A proline, set between an asparagine and a glycine in a loop, marks the site examined here on a reverse transcriptase-like protein from an Actinomycetes bacterium. The binder is a helical minibinder of 64 residues.

Target sequence: MEVDLCRLLRQAPARPDRQPVVVVVRLFTDGGARGNPGPAAYAYVLEREDGEVLASEGRAIGVATNNVAEYSGLVEGLRKAIELGLTHVELVSDSELMVKQMRGEYRVKNEGLKELFLEASRLARTVGTVEYRHVRREQNKLADQLVNDALDAAE

Starting binder: PDPYEEEDLTDRLFPEMVAMVERGASDEEFEAFLERNGVLRDPEKAEMYRAAFAMMREERRRRQ

Folding the sequences together gives this model.
Amino acid sequence: MEVDLCRLLRQAPARPDRQPVVVVVRLFTDGGARGNPGPAAYAYVLEREDGEVLASEGRAIGVATNNVAEYSGLVEGLRKAIELGLTHVELVSDSELMVKQMRGEYRVKNEGLKELFLEASRLARTVGTVEYRHVRREQNKLADQLVNDALDAAE
Amino acid sequence: PDPYEEEDLTDRLFPEMVAMVERGASDEEFEAFLERNGVLRDPEKAEMYRAAFAMMREERRRRQ
């Protein structure tokens, strides 16, 4: 009963149509360096549930750490999501550290990563709803390939 | 598992490496930096950091 009451209150009488088709868009991100630190790149892929790629990018960022590159993919992916007007995104990453930090499960201690974490958090709030999921590298192949392509092109 | 994972040494040192490049630090200053942070105990890591420093210095030069 009390759970149902809370749900009913959240479903208050007709408001402006805020429940259009909620298309959950997956934001696959990756980043890495050849050497740590070393030549680095990020990638993101924004993909609809039916597999349509809405946007993707791989980009070399010069010398950085693996974790800076991972966060760069998240930041740039969220910026693209905002540009496209997306309001509900599922972030998919093979960086367990970043996923746990974005979920608030791990603290960000490094000052340089903290800046990227805060920017990613601000962008996520601007999107509206962002969920974070950790996957194995094999489940993040397109983003991984874009990182490698960007690194290869920059050599 | 520790919810506050131990800070990665490279992530801790990288911002200072960037700052050294931006202020035009010498190779001698960089070697001292590696020594005081214990990096020289791992020759492969030390060489990786030297290569990165050289590359960042080259990148800075191209921007100017």

Every structure and effect here comes from comparing computed models, and none is measured. At the outset, binder helices 1 and 3 meet around that proline, target Pro37, and helix 1 extends toward target Tyr106 and Asn110. Each trial edits the binder and is judged against the incumbent, the best design so far.

What does Glu5Asn + Glu7Leu + Phe14Gln do?

Prediction: The effect is strongly negative. The variant has no reliable placement on the target. In helix 1, Glu5 only grazes the target, Glu7 touches target Asn110, and Phe14 covers target Pro37, Val63, Ala64 and Thr65. Losing that ring is a plausible cause, though the edits cannot be separated.

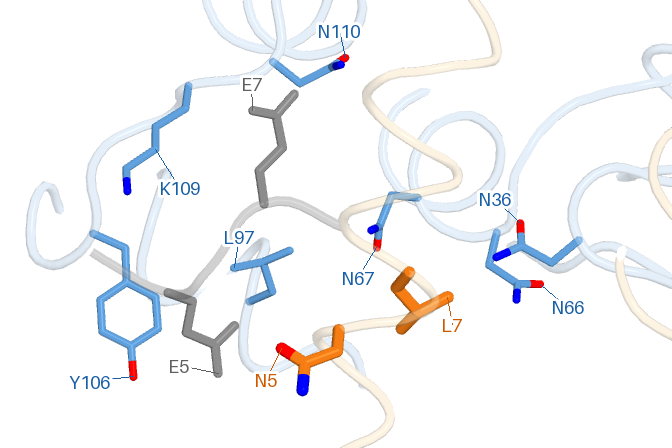
Glu7Leu and Glu5Asn, overlaid on the earlier pose near target Tyr106, Lys109 and Asn110, with old side chains gray, new ones orange and target residues blue. In every panel, a dashed line is a polar contact in that particular model; the discussion ignores those that don't recur across predictions.

How does Pro3Phe fare?

Prediction: It is expected to leave affinity unchanged. In the binder's opening loop, phenylalanine leans on target Tyr106 just as proline does, so the larger ring finds no new partner.

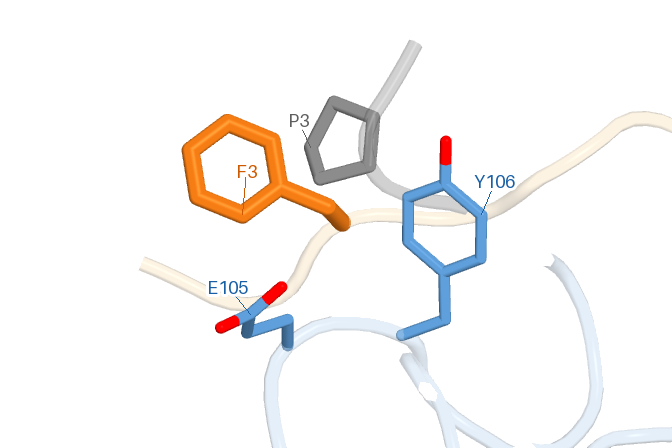
Pro3Phe beside target Glu105 and Tyr106.

What follows from Asp11Asn?

Prediction: This edit is expected to reduce affinity. Asp11, in helix 1, hydrogen bonds to target Thr65 and Asn67, whereas asparagine keeps the Thr65 bond and loses the other. Binder Glu7 picks up a bond to Asn67, but contacts with target Tyr106 and Arg107 fade. A carboxylate, accepting hydrogen bonds through both oxygens, probably suits this pair better than an amide.

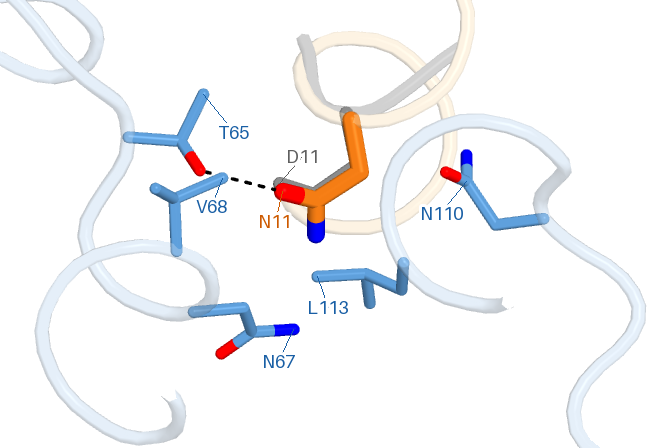
Asp11Asn among target Thr65, Asn67, Asn110 and Leu113.

What happens with Pro3Lys + Tyr4Arg + Asp42Asn?

Prediction: The combination is predicted to be very harmful. No dependable pose remains. In the incumbent, Pro3 and Tyr4 touch target Tyr106 and Arg107, while Asp42 sits in a loop without lasting target contact. All three edits make the binder more positive, which may be unwelcome near target Arg107 and Lys109.

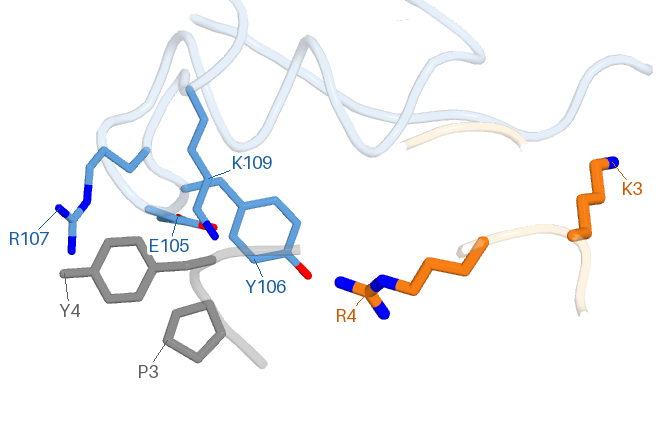
Tyr4Arg and Pro3Lys, overlaid on the earlier pose near target Tyr106, Arg107 and Lys109.

And Asp8Pro + Phe14Leu + Ala52Lys?

Prediction: A large loss of affinity is expected. The binding mode becomes uncertain, and each edit is suspect. Proline could distort helix 1 where Asp8 brushes target Asn36, leucine offers less surface than Phe14, and lysine puts a long charged chain where Ala52 of helix 3 meets target Pro37.

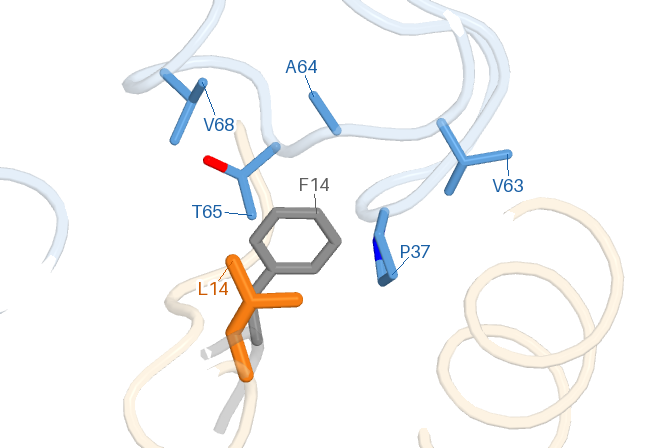
Phe14Leu, overlaid on the earlier pose by target Pro37, Val63, Ala64 and Thr65.

What does Met48Gln change?

Prediction: The predicted effect is positive, and this variant becomes the incumbent. Met48, in helix 3, lies against target Gly35 and Asn36. Glutamine keeps the Gly35 contact and hydrogen bonds to the Asn36 backbone. An amide of similar length can satisfy exposed loop backbone, which likely explains the gain, even though binder Tyr4 leaves target Arg107 and binder Glu59 loses its bond to the target Val63 backbone.

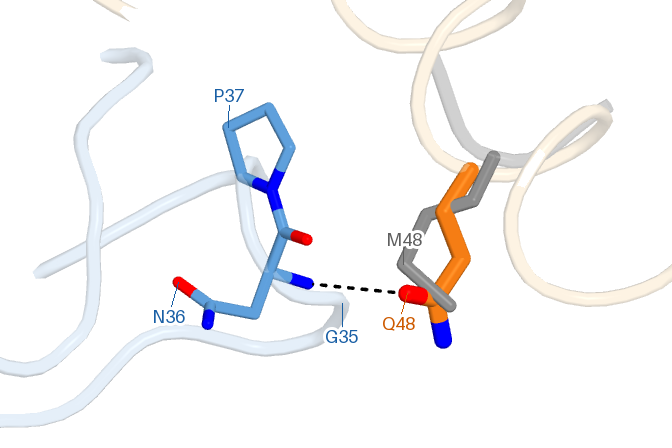
Met48Gln next to target Gly35, Asn36 and Pro37.

How does Asp11Asn + Arg12Tyr + Glu59Leu compare?

Prediction: It is expected to reduce affinity sharply. Asn11 again lacks the hydrogen bond to target Asn67. Tyr12 skims target Asn110 much as arginine does, and Leu59 gives up a faint contact between helix 3 and target Val63. Asp11Asn probably contributes, but the contacts do not explain the size of the drop.

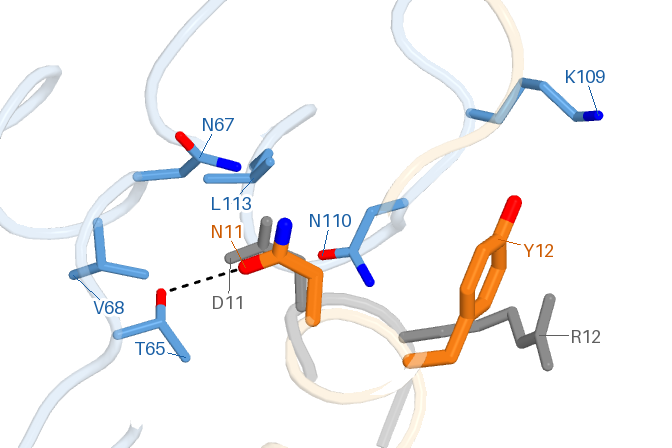
Asp11Asn and Arg12Tyr near target Thr65, Asn67 and Asn110.

What is the effect of Glu16Gln?

Prediction: The edit is predicted to be harmless, though no help. Neither side chain at this helix 1 position has a steady target partner, so removing the charge seems to matter little.

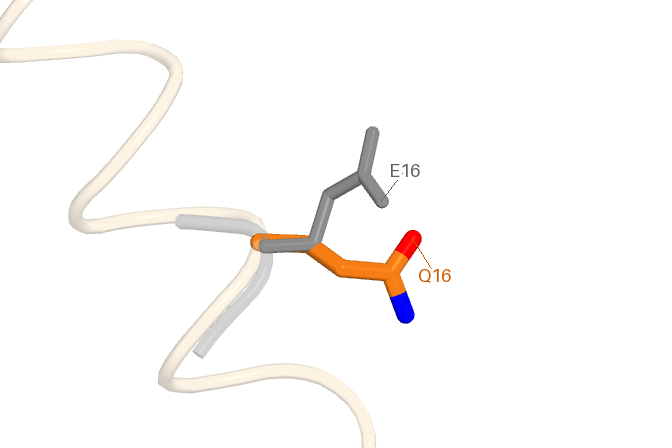
Glu16Gln, with no target residue close enough to draw.

What about Tyr4Arg alone?

Prediction: The predicted effect is neutral. At the start of helix 1, arginine rests against target Tyr106 as tyrosine does, perhaps because its flat guanidinium group can stand in for a ring.

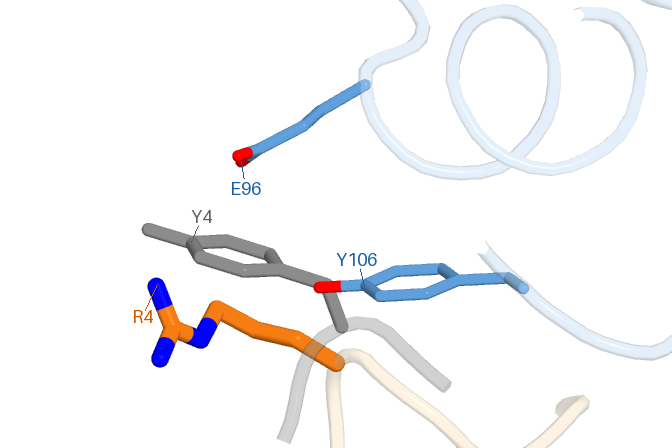
Tyr4Arg near target Glu96 and Tyr106.

And Pro3Lys alone?

Prediction: No real change in affinity is expected. Pro3 has no lasting contact in this incumbent, and lysine only brushes target Arg107. Both Pro3Lys and Tyr4Arg are thus tolerated singly, so their earlier loss with Asp42Asn may reflect their combination, that third edit, or the absence of binder Gln48.

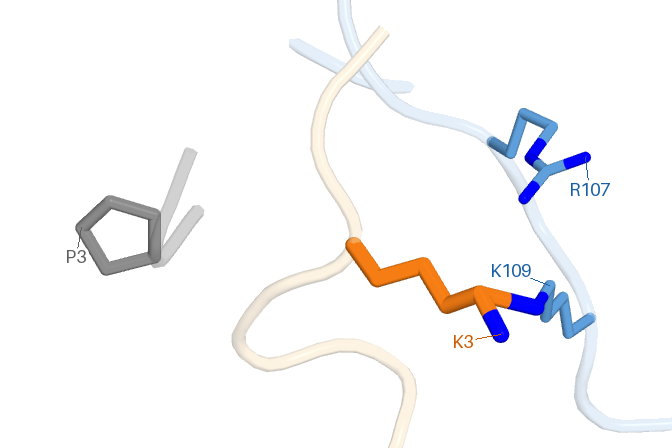
Pro3Lys near target Arg107 and Lys109, with the old binder overlaid on the new pose.

Where does Tyr4Gln + Glu5Lys + Phe14Tyr lead?

Prediction: Together these edits are predicted to be harmless, with no gain. Gln4 stays against target Tyr106 and bonds to the target Arg107 backbone, while Lys5 loses a marginal contact. Tyr14 gives up target Pro37 but keeps Val63, Ala64 and Thr65, reaches Val68, and hydrogen bonds to the Val63 backbone. Retaining an aromatic ring may be what preserves the fit.

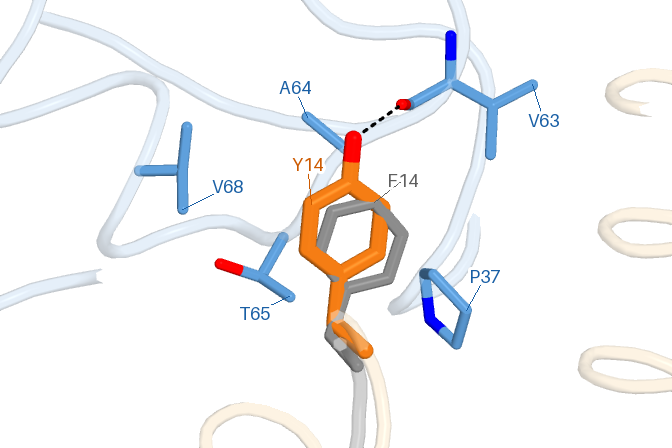
Phe14Tyr by target Pro37, Val63, Ala64, Thr65 and Val68.

What does Glu7Asp do?

Prediction: Affinity is expected to stay about level. In the incumbent, Glu7 hydrogen bonds to target Gln101 and Asn110 and to the backbone of Lys109 and Asn110, while touching Val108 and Leu113. The shorter aspartate bonds to target Asn36 instead, and binder Tyr4 gains a bond to target Glu96. Either the new bonds compensate or the old network is worth less than it appears.

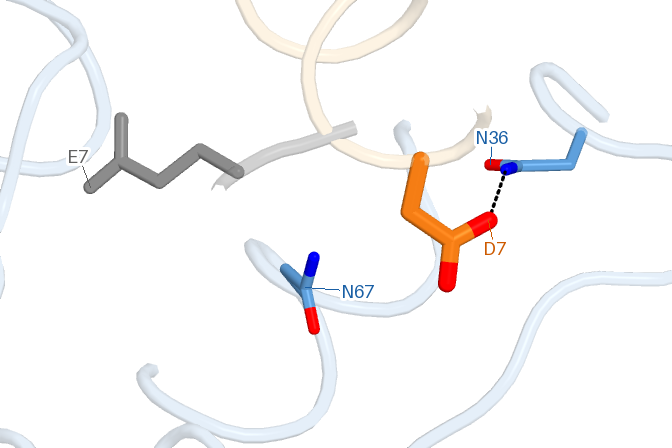
Glu7Asp near target Asn36 and Asn67, with the old binder overlaid on the new pose.

How does Glu5Thr fare?

Prediction: Its predicted effect is negligible. Glu5 only skirts target Tyr106 and Lys109, so little seems to be lost when threonine makes no steady contact.

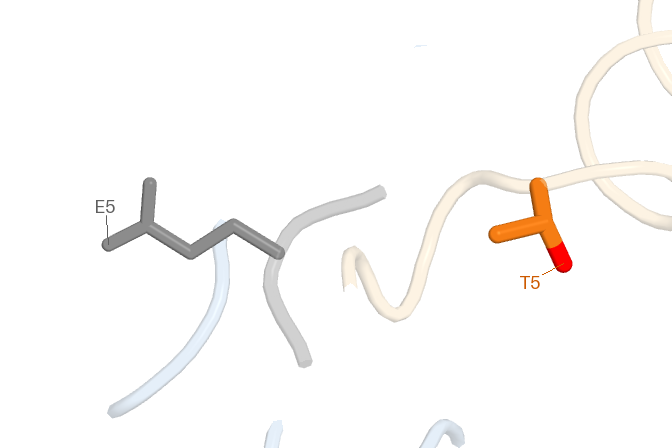
Glu5Thr, with the old binder overlaid on the new pose and no target residue close enough to draw.

What comes of Glu5Asp + Glu7Asp + Ala52Tyr?

Prediction: The predicted effect is negative. Asp5 makes no steady contact, and Asp7 trades the glutamate's network for a touch on target Asn67. Tyr52 reaches target Val63 as well as Pro37, but binder Thr10 loses Pro37 and binder Gln48 loses its bond to the target Asn36 backbone. Since Glu7Asp alone is neutral and position 5 tolerates change, crowding by tyrosine is the likeliest cause, though no variant isolates it.

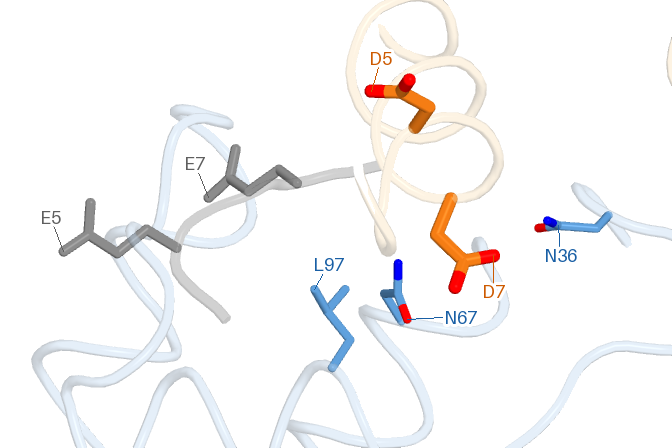
Glu7Asp and Glu5Asp near target Asn36, Asn67 and Leu97, with the old binder overlaid on the new pose.

What does Asp8Glu + Glu28Ala + Ala51Arg bring?

Prediction: The set is expected to enhance affinity, and all three edits pass into the new incumbent. Asp8 hydrogen bonds to target Asn36, whereas the longer glutamate bonds to target Tyr106 and forms a salt bridge with target Lys109. Binder Tyr4 gains bonds to target Glu96 and Lys100, and binder Glu7 meets target Leu97. Positions 28 and 51, in helices 2 and 3, have no steady target contact before or after. The contacts point toward Glu8, but the gain belongs to the set.

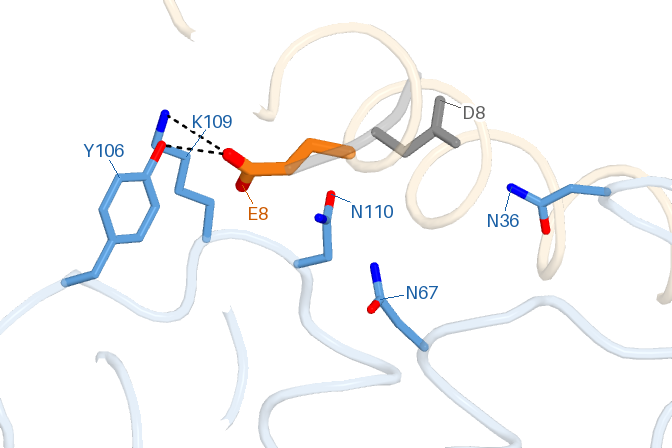
Asp8Glu near target Asn36, Tyr106 and Lys109.

What is the result of Asp11Lys + Phe14Val + Tyr49Phe?

Prediction: These edits are predicted to be severely harmful. The variant finds no trustworthy pose. Lysine cannot accept the hydrogen bonds Asp11 takes from target Thr65 and Asn67, and valine is far smaller than Phe14. Tyr49Phe, beside target Pro37, removes only a hydroxyl and looks mildest, but the blame cannot be divided.

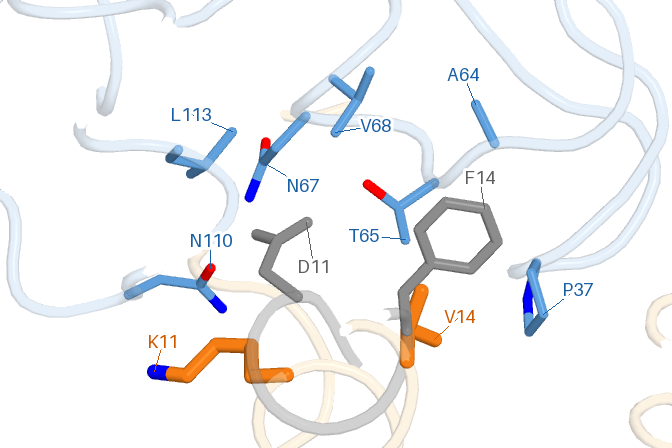
Asp11Lys and Phe14Val near target Pro37, Thr65 and Asn67.

The best design overall carries Asp8Glu + Glu28Ala + Met48Gln + Ala51Arg. It is predicted to bind far better than the starting binder, and its interface is modelled with confidence.

Final binder: PDPYEEEELTDRLFPEMVAMVERGASDAEFEAFLERNGVLRDPEKAEQYRRAFAMMREERRRRQ

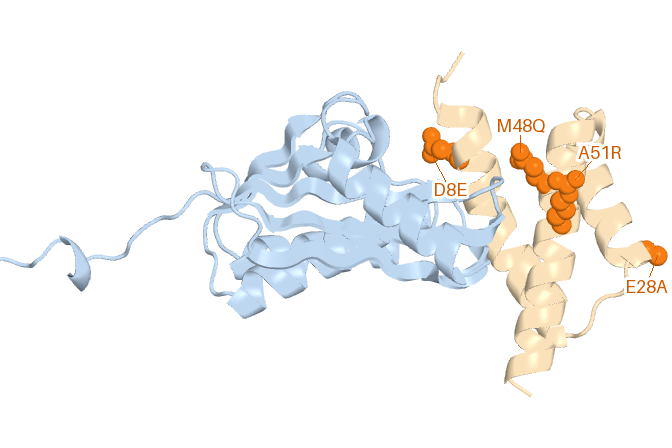
The final complex, with the target pale blue, the binder pale orange and side chains that differ from the start as orange spheres.

What, then, does this target want from a binder?

The predictions favor a largely nonpolar cover over target Pro37, Pro39 and Val63, supplied by binder Phe14, Met17, Tyr49, Ala52, Met55 and Met56. Position 14 appears to need an aromatic ring and position 52 a small side chain, although both inferences rest on combined edits. Beside this patch, the clearest preferences are aspartate at 11, bonding to target Thr65 and Asn67, and glutamine at 48, bonding to the target Asn36 backbone.

Toward the binder's N-terminus, the best model pairs Asp2 and Glu8 with target Tyr106 and Lys109, and Tyr4 with target Glu96 and Lys100. Binder positions 3, 4, 5, 7 and 16 each accept at least one single substitution without predicted gain or loss.

The predictions argue against replacing Asp11, even with its amide. More tentatively, they disfavor a nonaromatic residue at 14, bulk at 52, proline at 8, and several simultaneous shifts toward positive charge that include the N-terminal end.